# Fitting a helical minibinder to a bacterial transcriptional regulator

A surface that mixes oily side chains with charges of both signs poses a double problem: a binder has to cover the nonpolar groups while giving the nearby charges acceptable partners. The target here, a predicted transcriptional regulator from Corynebacterium glutamicum, presents such a surface, mostly along its helices.

Target sequence: MSLKSFSSLAQSEKSTWSKEAKQDYEDASALITQELASRKALGQKLVKARKQRGVTQVQLAEASGVQQAEISKIERGLANPTFSTLESLASHLGLQFTFTESAA

The binder is an 82-residue minibinder with three helices.

Starting sequence: SQEEAETTEFLKLAYGDARRGRKLIRNAKSLEKKERIRDKTFAKLDTLLSRFKEVVGDKELIRQAEKAARRHKRSLRKAAAQ

Folding the sequences together gives this model.
Amino acid sequence: MSLKSFSSLAQSEKSTWSKEAKQDYEDASALITQELASRKALGQKLVKARKQRGVTQVQLAEASGVQQAEISKIERGLANPTFSTLESLASHLGLQFTFTESAA
Amino acid sequence: SQEEAETTEFLKLAYGDARRGRKLIRNAKSLEKKERIRDKTFAKLDTLLSRFKEVVGDKELIRQAEKAARRHKRSLRKAAAQ
Repeated sequence: MSLKSFSSLAQSEKSTWSKEAKQDYEDASALITQELASRKALGQKLVKARKQRGVTQVQLAEASGVQQAEISKIERGLANPTFSTLESLASHLGLQFTFTESAA
Repeated sequence: SQEEAETTEFLKLAYGDARRGRKLIRNAKSLEKKERIRDKTFAKLDTLLSRFKEVVGDKELIRQAEKAARRHKRSLRKAAAQ
């Protein structure tokens, strides 16, 4: 197959695994997928708030003391920032953290 | 994006390899065997990362993958030291 895709490599490797190994991988994948989805959702909220205020990443970096490159990673869901970092960004964007209960 | 999707696949495979490696280390009966499994798992992670870098050029995505691999290696060293 044309194997310039990492996804194709993953599928080829899996075809050789036992059923137990496939299940272990799928369980691990579910945890990673949920974590990445949560990071992406948080990042999208920050992008929306920043753009609604007409602020660039550079301007937010200057105001918050967080590096522009780190803001970019957070907004793309590619970082796991500290609470302190998130609070600094949120305060400059007029956001505050709350919790809501999950269903069930 | 296509490179973000490839990064997600890397993260899944790396986690899977590391998790399997830790399970095998826990079941190993000697320090020598734990160390062999650790080193074999390191090699798998290195191969995955090398192949990932052939497909993905975005520096931030590469850094994400490198950080994940380092974290997995630390976890494997810890498991082998028990």

Every structure here, and the effect of every change, is inferred from computer prediction rather than measured.

At the start, binder helix 1 runs along the target's Asp24, Tyr25, Ile32 and Leu36. Helices 1 and 2 together surround target Phe6, while helix 3 and the loop before it face target Lys73, Arg76 and Leu78. Each variant makes one change to the working design, meaning the best design so far, and is compared with it.

## The acidic patch and the surroundings of target Phe6

The first variant carries Arg20→His in binder helix 1, where the arginine forms a salt bridge with target Asp24. Computationally, it binds more favorably than the starting design, and it becomes the working design. His20 hydrogen-bonds to Asp24 and lies against both that residue and target Glu20 and Ala21. A compact ring probably fits this stretch of helix more closely than a long, flexible arginine, while still offering the acid a polar partner.

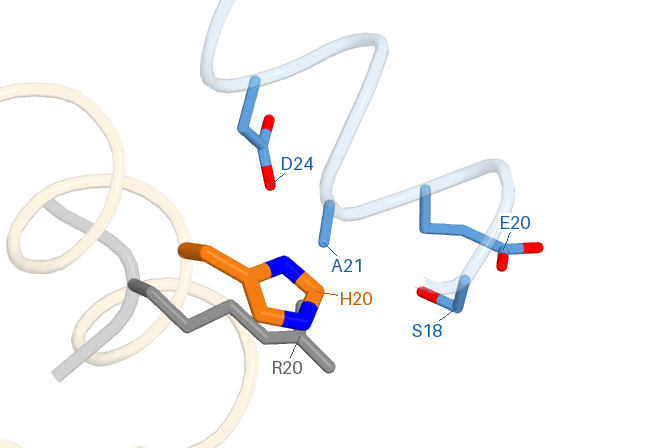
Arg20→His near target Glu20, Ala21 and Asp24, with the old side chain in gray, the new one in orange and target residues in blue. Throughout, dashed lines are the polar contacts of just the one model drawn; the description keeps to bonds found in a majority of the models.

Phe52→Leu changes a residue of binder helix 2 whose ring rests against target Phe6. With this change, the binder's predicted hold on the target is about the same, and the working design keeps Phe52. Leucine also reaches Phe6, which suggests that an aliphatic side chain can stand in for the aromatic one.

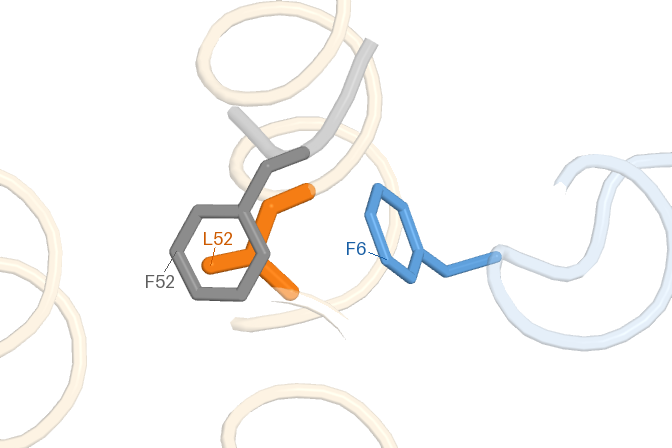
Binder Phe52→Leu beside target Phe6.

## Binder helix 3 and the basic patch

Glu60→Asp shortens an acidic side chain in binder helix 3 that lies against target Lys73. The prediction is that this may make the binder more potent, and the change is carried forward. Asp60 still touches Lys73 and adds a salt bridge to target Arg76; elsewhere, binder Lys23 settles against target Asp24. Since the charge is unchanged, the likely benefit lies in where the shorter side chain places its carboxylate.

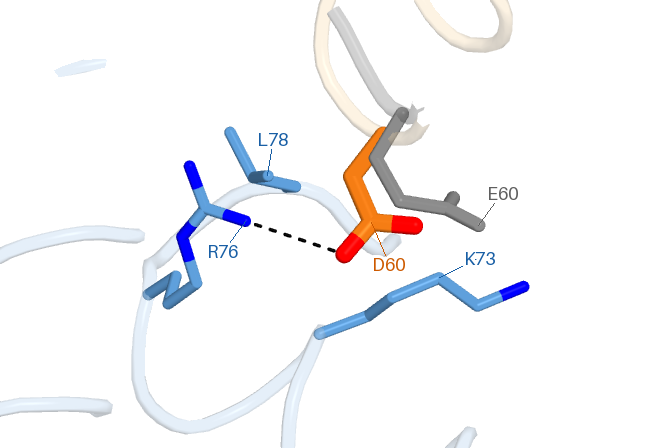
Binder Glu60→Asp with target Lys73, Arg76 and Leu78.

## The middle of binder helix 1 and the neighboring helix 2

Lys12→His alters the middle of binder helix 1. The lysine stretches across target Tyr25, Ser29 and Ile32 and hydrogen-bonds to Ser29. Carrying histidine, the binder is expected to be far weaker than the working design, so Lys12 stays. The variant cannot be placed on the target with confidence, leaving no new contacts to inspect. Histidine is shorter, stiffer and mostly neutral, and may be unable to follow the lysine's path.

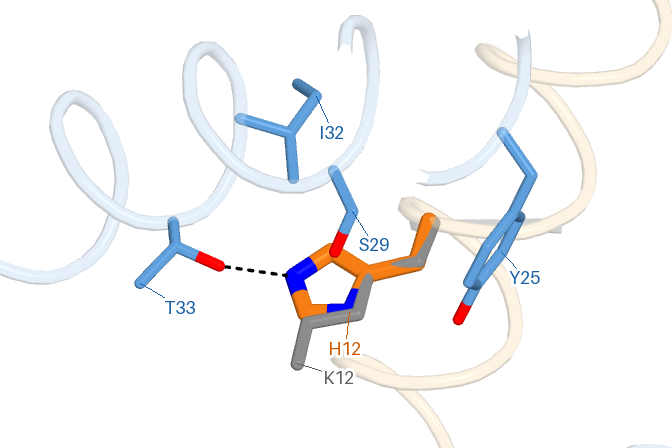
Binder Lys12→His with target Tyr25, Ser29, Ile32 and Thr33.

Lys12→Tyr puts a larger ring with a hydroxyl in place of the same lysine, beside target Tyr25, Ser29 and Ile32. In the computed comparison, this variant binds much less favorably and is set aside. Again, no reliable bound arrangement emerges. Tyrosine offers both nonpolar surface and a hydrogen-bonding group, but perhaps in too broad and rigid a shape.

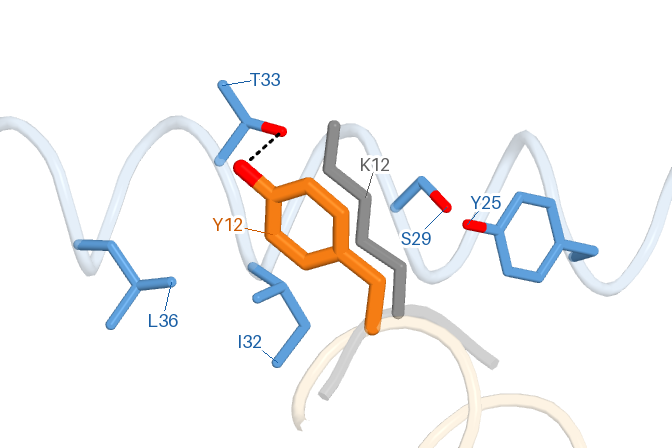
Binder Lys12→Tyr among target Tyr25, Ser29, Ile32, Thr33 and Leu36.

Phe52→Leu, at the binder's contact with target Phe6, is now made in a working design that contains Asp60. The modelled hold on the target tightens, and Leu52 is kept. The leucine touches Phe6 as the ring did, while binder Glu6 loses its contact with target Ser5. These contacts do not explain the gain. The same change was neutral earlier, so its effect may depend on the rest of the sequence or on variation between predictions.

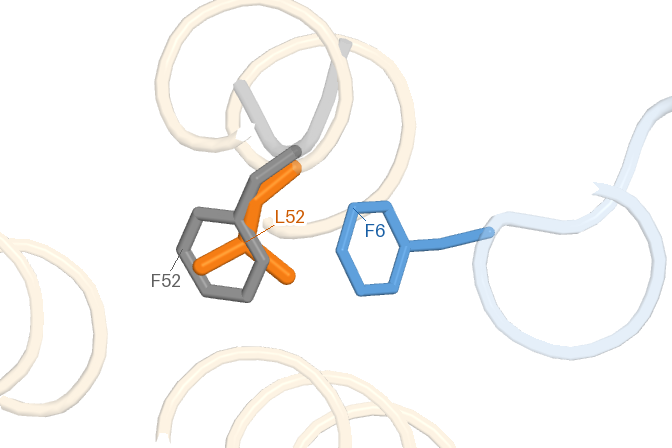
Binder Phe52→Leu next to the ring of target Phe6.

Lys12→Arg preserves the positive charge of the binder side chain that spans target Tyr25, Ser29 and Ile32. By prediction, this may leave the binder far less potent, and the lysine is retained. Arginine touches the same residues and hydrogen-bonds to target Thr33. However, binder Leu11 loses target Ile32, and binder Arg19 loses its contact and salt bridge with target Asp24. Charge alone appears insufficient at position 12, where the wider guanidinium group may shift how the helix sits.

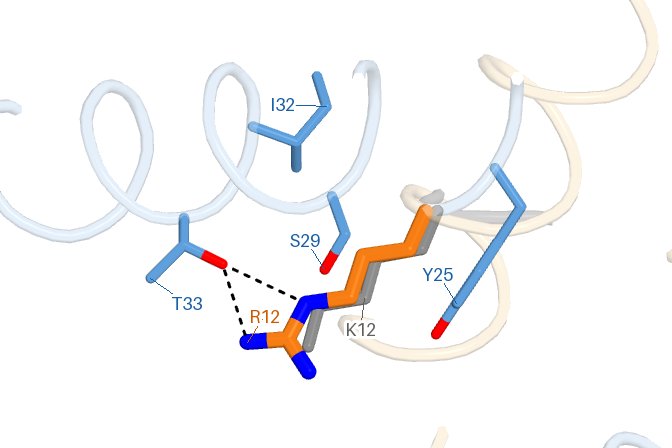
Binder Lys12→Arg with target Tyr25, Ser29, Ile32 and Thr33.

## Opposite target Lys73

Arg63→Glu reverses a charge in binder helix 3, where the arginine sits close to the likewise positive target Lys73. With glutamate, the binder is predicted to be stronger, and this variant becomes the working design. Glu63 forms a salt bridge with Lys73, and binder Glu6 regains its contact with target Ser5. The likely reason is that one substitution both removes a repulsion and supplies an attraction.

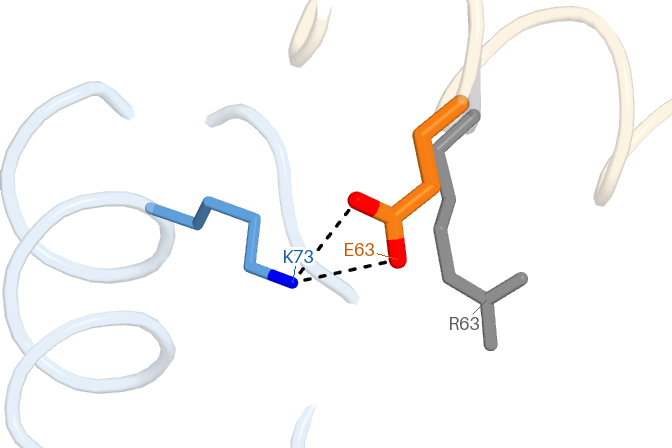
Binder Arg63→Glu opposite target Lys73.

## Along binder helix 1

Lys12→Leu offers a purely nonpolar side chain where the binder's lysine meets target Tyr25, Ser29 and Ile32. Computationally, the variant binds far less favorably, and it is dropped. Leucine reaches Tyr25 and Ile32 but not Ser29. Some contacts appear elsewhere, including a salt bridge from binder Lys23 to target Glu20, but binder Leu11, Leu13 and Tyr15 lose touch with target Ile32, Tyr25 and Leu31, respectively. Taken with histidine, tyrosine and arginine, this suggests that the site favors lysine's combination of a long, slender chain and a small charged tip.

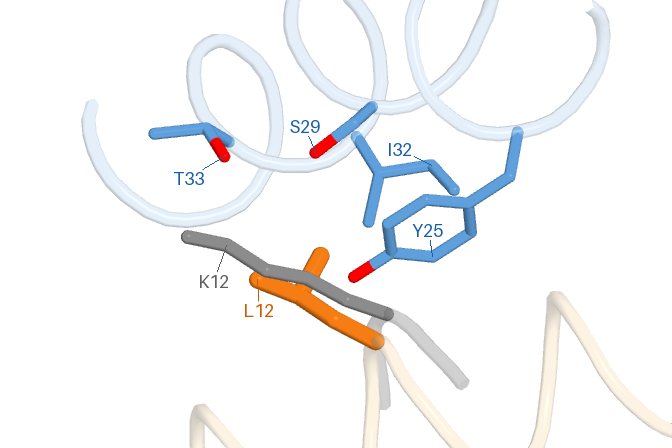
Binder Lys12→Leu with target Tyr25, Ser29, Ile32 and Thr33.

His20→Arg restores the binder's starting residue, replacing a ring that touches target Glu20, Ala21 and Asp24 and hydrogen-bonds to the aspartate. The predicted hold loosens, so His20 remains. Arginine touches only Asp24, and binder Arg19 no longer lies against that residue, although binder Glu9 and Lys12 gain interactions elsewhere. This agrees with the first variant: close fit seems to matter more here than a full positive charge.

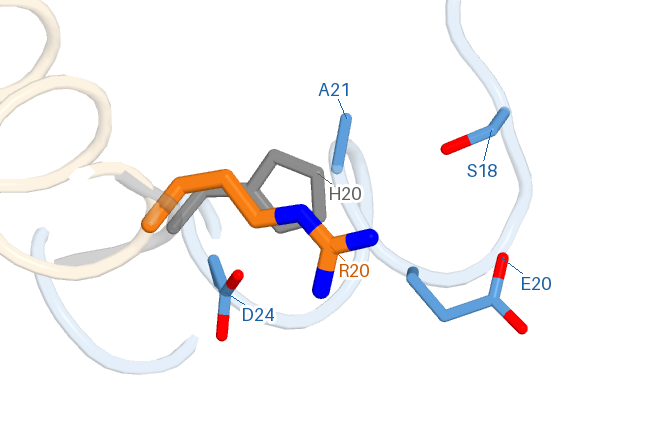
Binder His20→Arg near target Ser18, Glu20, Ala21 and Asp24.

## Binder helix 2 beside target Phe6 and Leu9

Arg51→Gly removes a side chain from binder helix 2 that touches target Phe6 and forms a salt bridge with target Glu13. As modelled, the change may make the binder more potent, and it joins the working design. Gly51 only grazes target Phe6 and Leu9, but binder Leu48 now reaches Leu9 and binder Leu13 reaches target Lys14. There are apparent costs: binder Glu6 loses interactions with target Ser5 and Ser7, and binder Asp17 comes near the like charge of Glu13. Removing bulk may let neighboring nonpolar surfaces meet more closely, enough to outweigh these costs and glycine's low preference for helices.

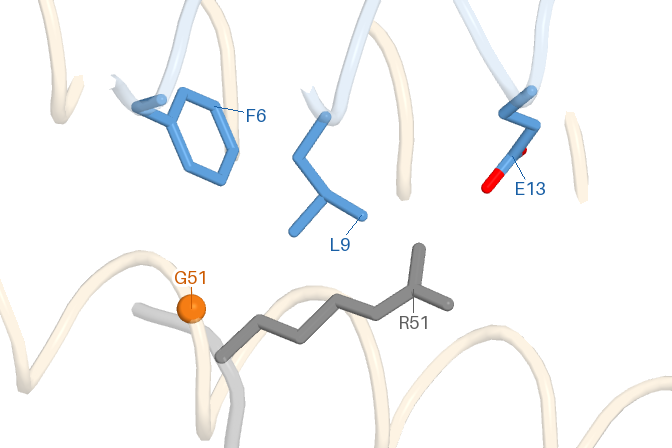
Binder Arg51→Gly with target Phe6, Leu9 and Glu13.

## Polar contacts at target Asp24 and the target's N-terminus

Arg19→Asn changes a residue of binder helix 1 that lies against target Asp24 and forms a salt bridge with it. Carrying asparagine, the binder is expected to be much weaker, and Arg19 stays. The short, neutral side chain scarcely reaches Asp24, while binder Lys12 gains a hydrogen bond to target Thr33. Losing both reach and positive charge beside an acidic stretch of the target is a plausible cause.

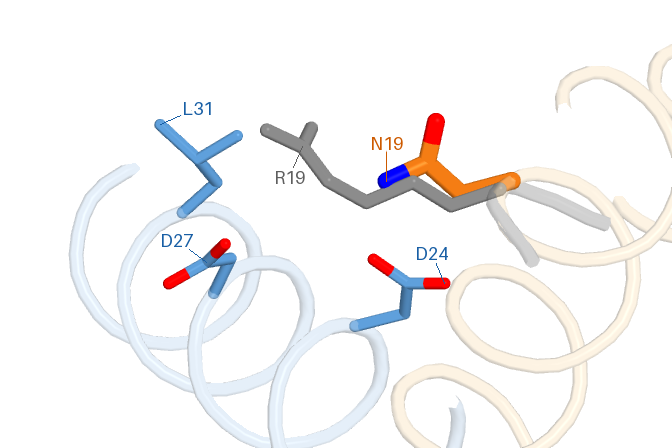
Binder Arg19→Asn with target Asp24, Asp27 and Leu31.

Glu54→Gly removes a side chain in binder helix 2 that hydrogen-bonds to the backbone of target Leu3. The computed binding is comparable to that of the working design, which keeps Glu54. Glycine makes no consistent contact with the target. A hydrogen bond to a loop near the end of a chain may be worth little, since such segments are often mobile and water competes for them.

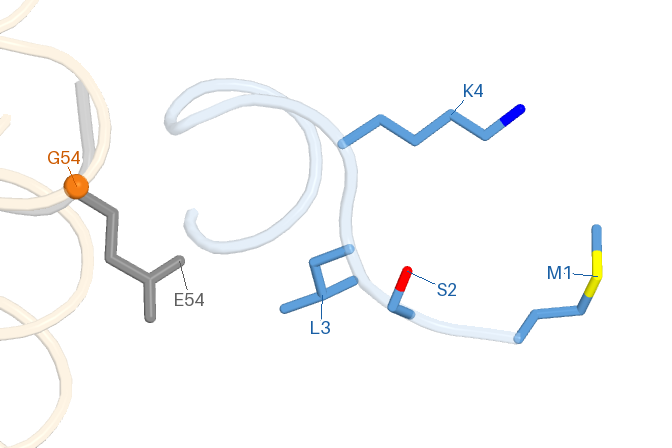
Binder Glu54→Gly near target Met1, Ser2, Leu3 and Lys4.

## Binder helix 1, from target Ile32 across to Phe6

Tyr15→Leu replaces a binder ring that covers target Ala28, Leu31 and Ile32. The predicted hold is essentially unchanged, and Tyr15 is retained. Leucine covers the same residues, suggesting that nonpolar surface is what this position mainly supplies. Binder Lys12 gains a hydrogen bond to target Ser29, and binder Val55 meets target Leu3. Binder Arg19 loses its contact and salt bridge with target Asp24, so that bridge alone may not account for the asparagine result.

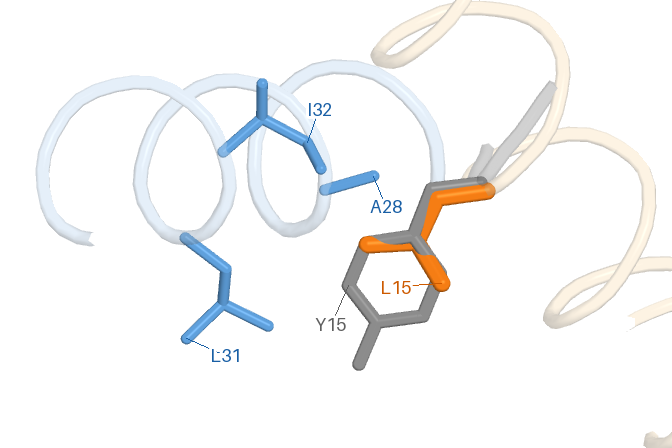
Binder Tyr15→Leu with target Ala28, Leu31 and Ile32.

Asp17→Pro replaces the binder acid that sits near the negative charge of target Glu13. The prediction is that this may render the binder far less potent, and the change is not adopted. Proline touches target Glu13 and Trp17, but binder Leu13, Tyr15 and His20 lose contact with target Tyr25, Leu31 and Glu20, respectively. Proline lacks the backbone amide hydrogen that a helix uses, so distortion of helix 1 probably outweighs any relief from repulsion.

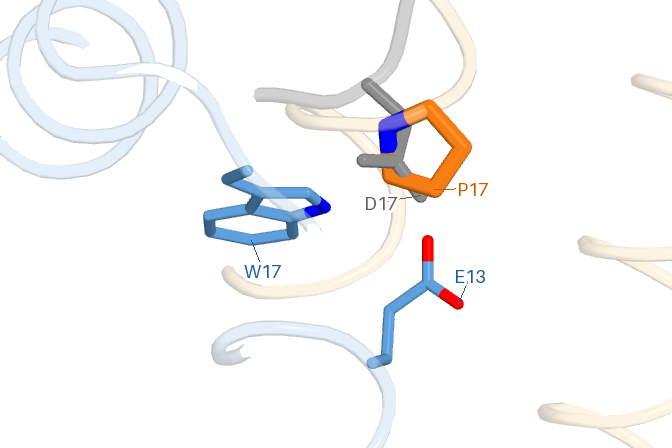
Binder Asp17→Pro beside target Glu13 and Trp17.

Leu13→Pro changes a binder residue nestled among target Phe6, Ala10, Lys14, Trp17 and Tyr25. The resulting binder is predicted to be far weaker, so Leu13 stays. No dependable placement on the target is found. The change probably both vacates a hydrophobic pocket and disturbs the helix, and this variant cannot separate the two effects.

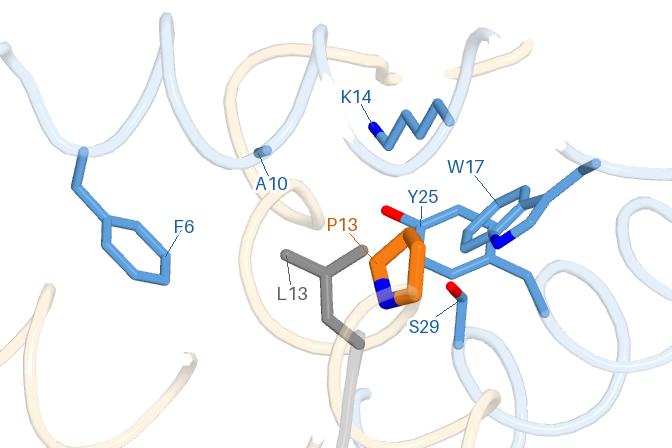
Binder Leu13→Pro, laid onto the earlier design's pose, among target Phe6, Ala10, Lys14, Trp17 and Tyr25.

Glu9→Asp shortens a binder side chain that touches target Phe6, forms a salt bridge with target Lys14 and hydrogen-bonds to target Tyr25. Computationally, the variant binds about as well as the working design, which keeps Glu9. Aspartate retains only the Phe6 contact, and the bridge from binder Arg19 to target Asp24 also disappears. These polar links seem to add little net benefit, perhaps because water can replace them.

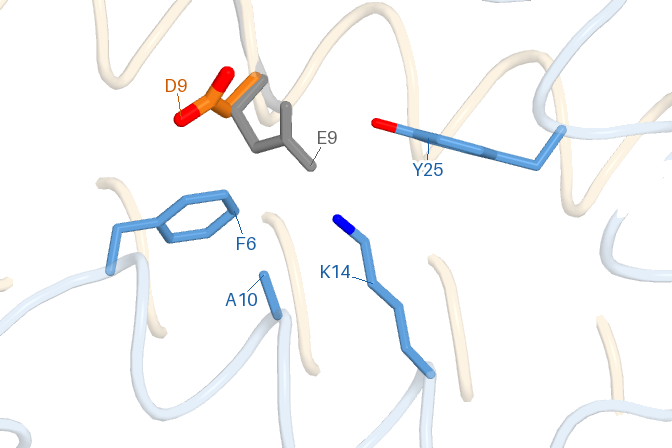
Binder Glu9→Asp with target Phe6, Ala10, Lys14 and Tyr25.

Phe10→Asp puts a small acid where a binder ring rests against target Phe6. The modelled hold loosens greatly, and Phe10 is retained. The prediction gives no trustworthy arrangement of the complex. The likely cause is that Phe6 loses part of its nonpolar surroundings and is offered a charge that is costly to bury.

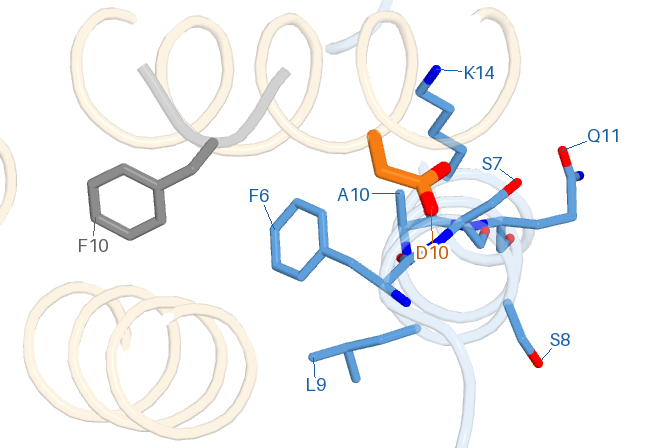
Binder Phe10→Asp, laid onto the earlier design's pose, near target Phe6, Ser7, Leu9 and Ala10.

## The interface as a whole

The best design overall carries Arg20→His, Arg51→Gly, Phe52→Leu, Glu60→Asp and Arg63→Glu. It is predicted to bind far better than the starting design, and its interface is modelled with confidence.

Final sequence: SQEEAETTEFLKLAYGDARHGRKLIRNAKSLEKKERIRDKTFAKLDTLLSGLKEVVGDKDLIEQAEKAARRHKRSLRKAAAQ

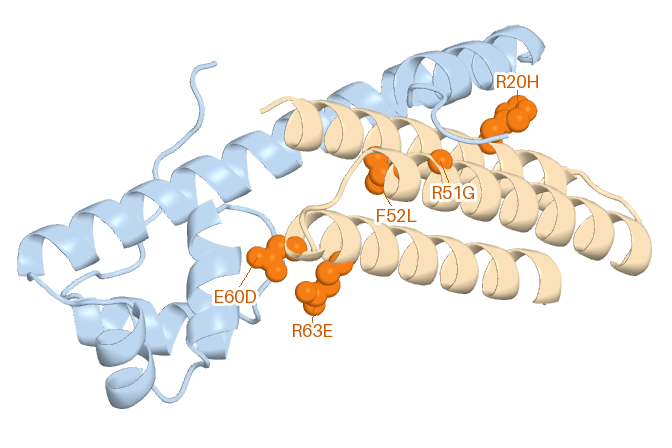
The whole final complex, with the target in pale blue, the binder in pale orange and the side chains that differ from the start as orange spheres.

The predictions favor an unbroken binder helix 1 as the main binding surface. Binder Phe10 and Leu13 supply nonpolar cover for target Phe6, with Leu13 also reaching target Trp17 and Tyr25. Lysine is preferred over every alternative tried at binder position 12, whereas position 15 accepts either tyrosine or leucine. Opposite target Asp24, the favored binder residues are a long, positive Arg19 and a compact, hydrogen-bonding His20.

On binder helix 2, the predictions favor glycine over arginine at position 51 and a nonpolar residue at 52, where leucine matches or beats phenylalanine. On helix 3, they favor the acids Asp60 and Glu63 facing target Arg76 and Lys73. The polar links made by binder Glu9 and Glu54 appear more dispensable. The changes they weigh most heavily against are proline within helix 1, replacement of Lys12, an acid in place of Phe10, and a short, neutral residue in place of Arg19.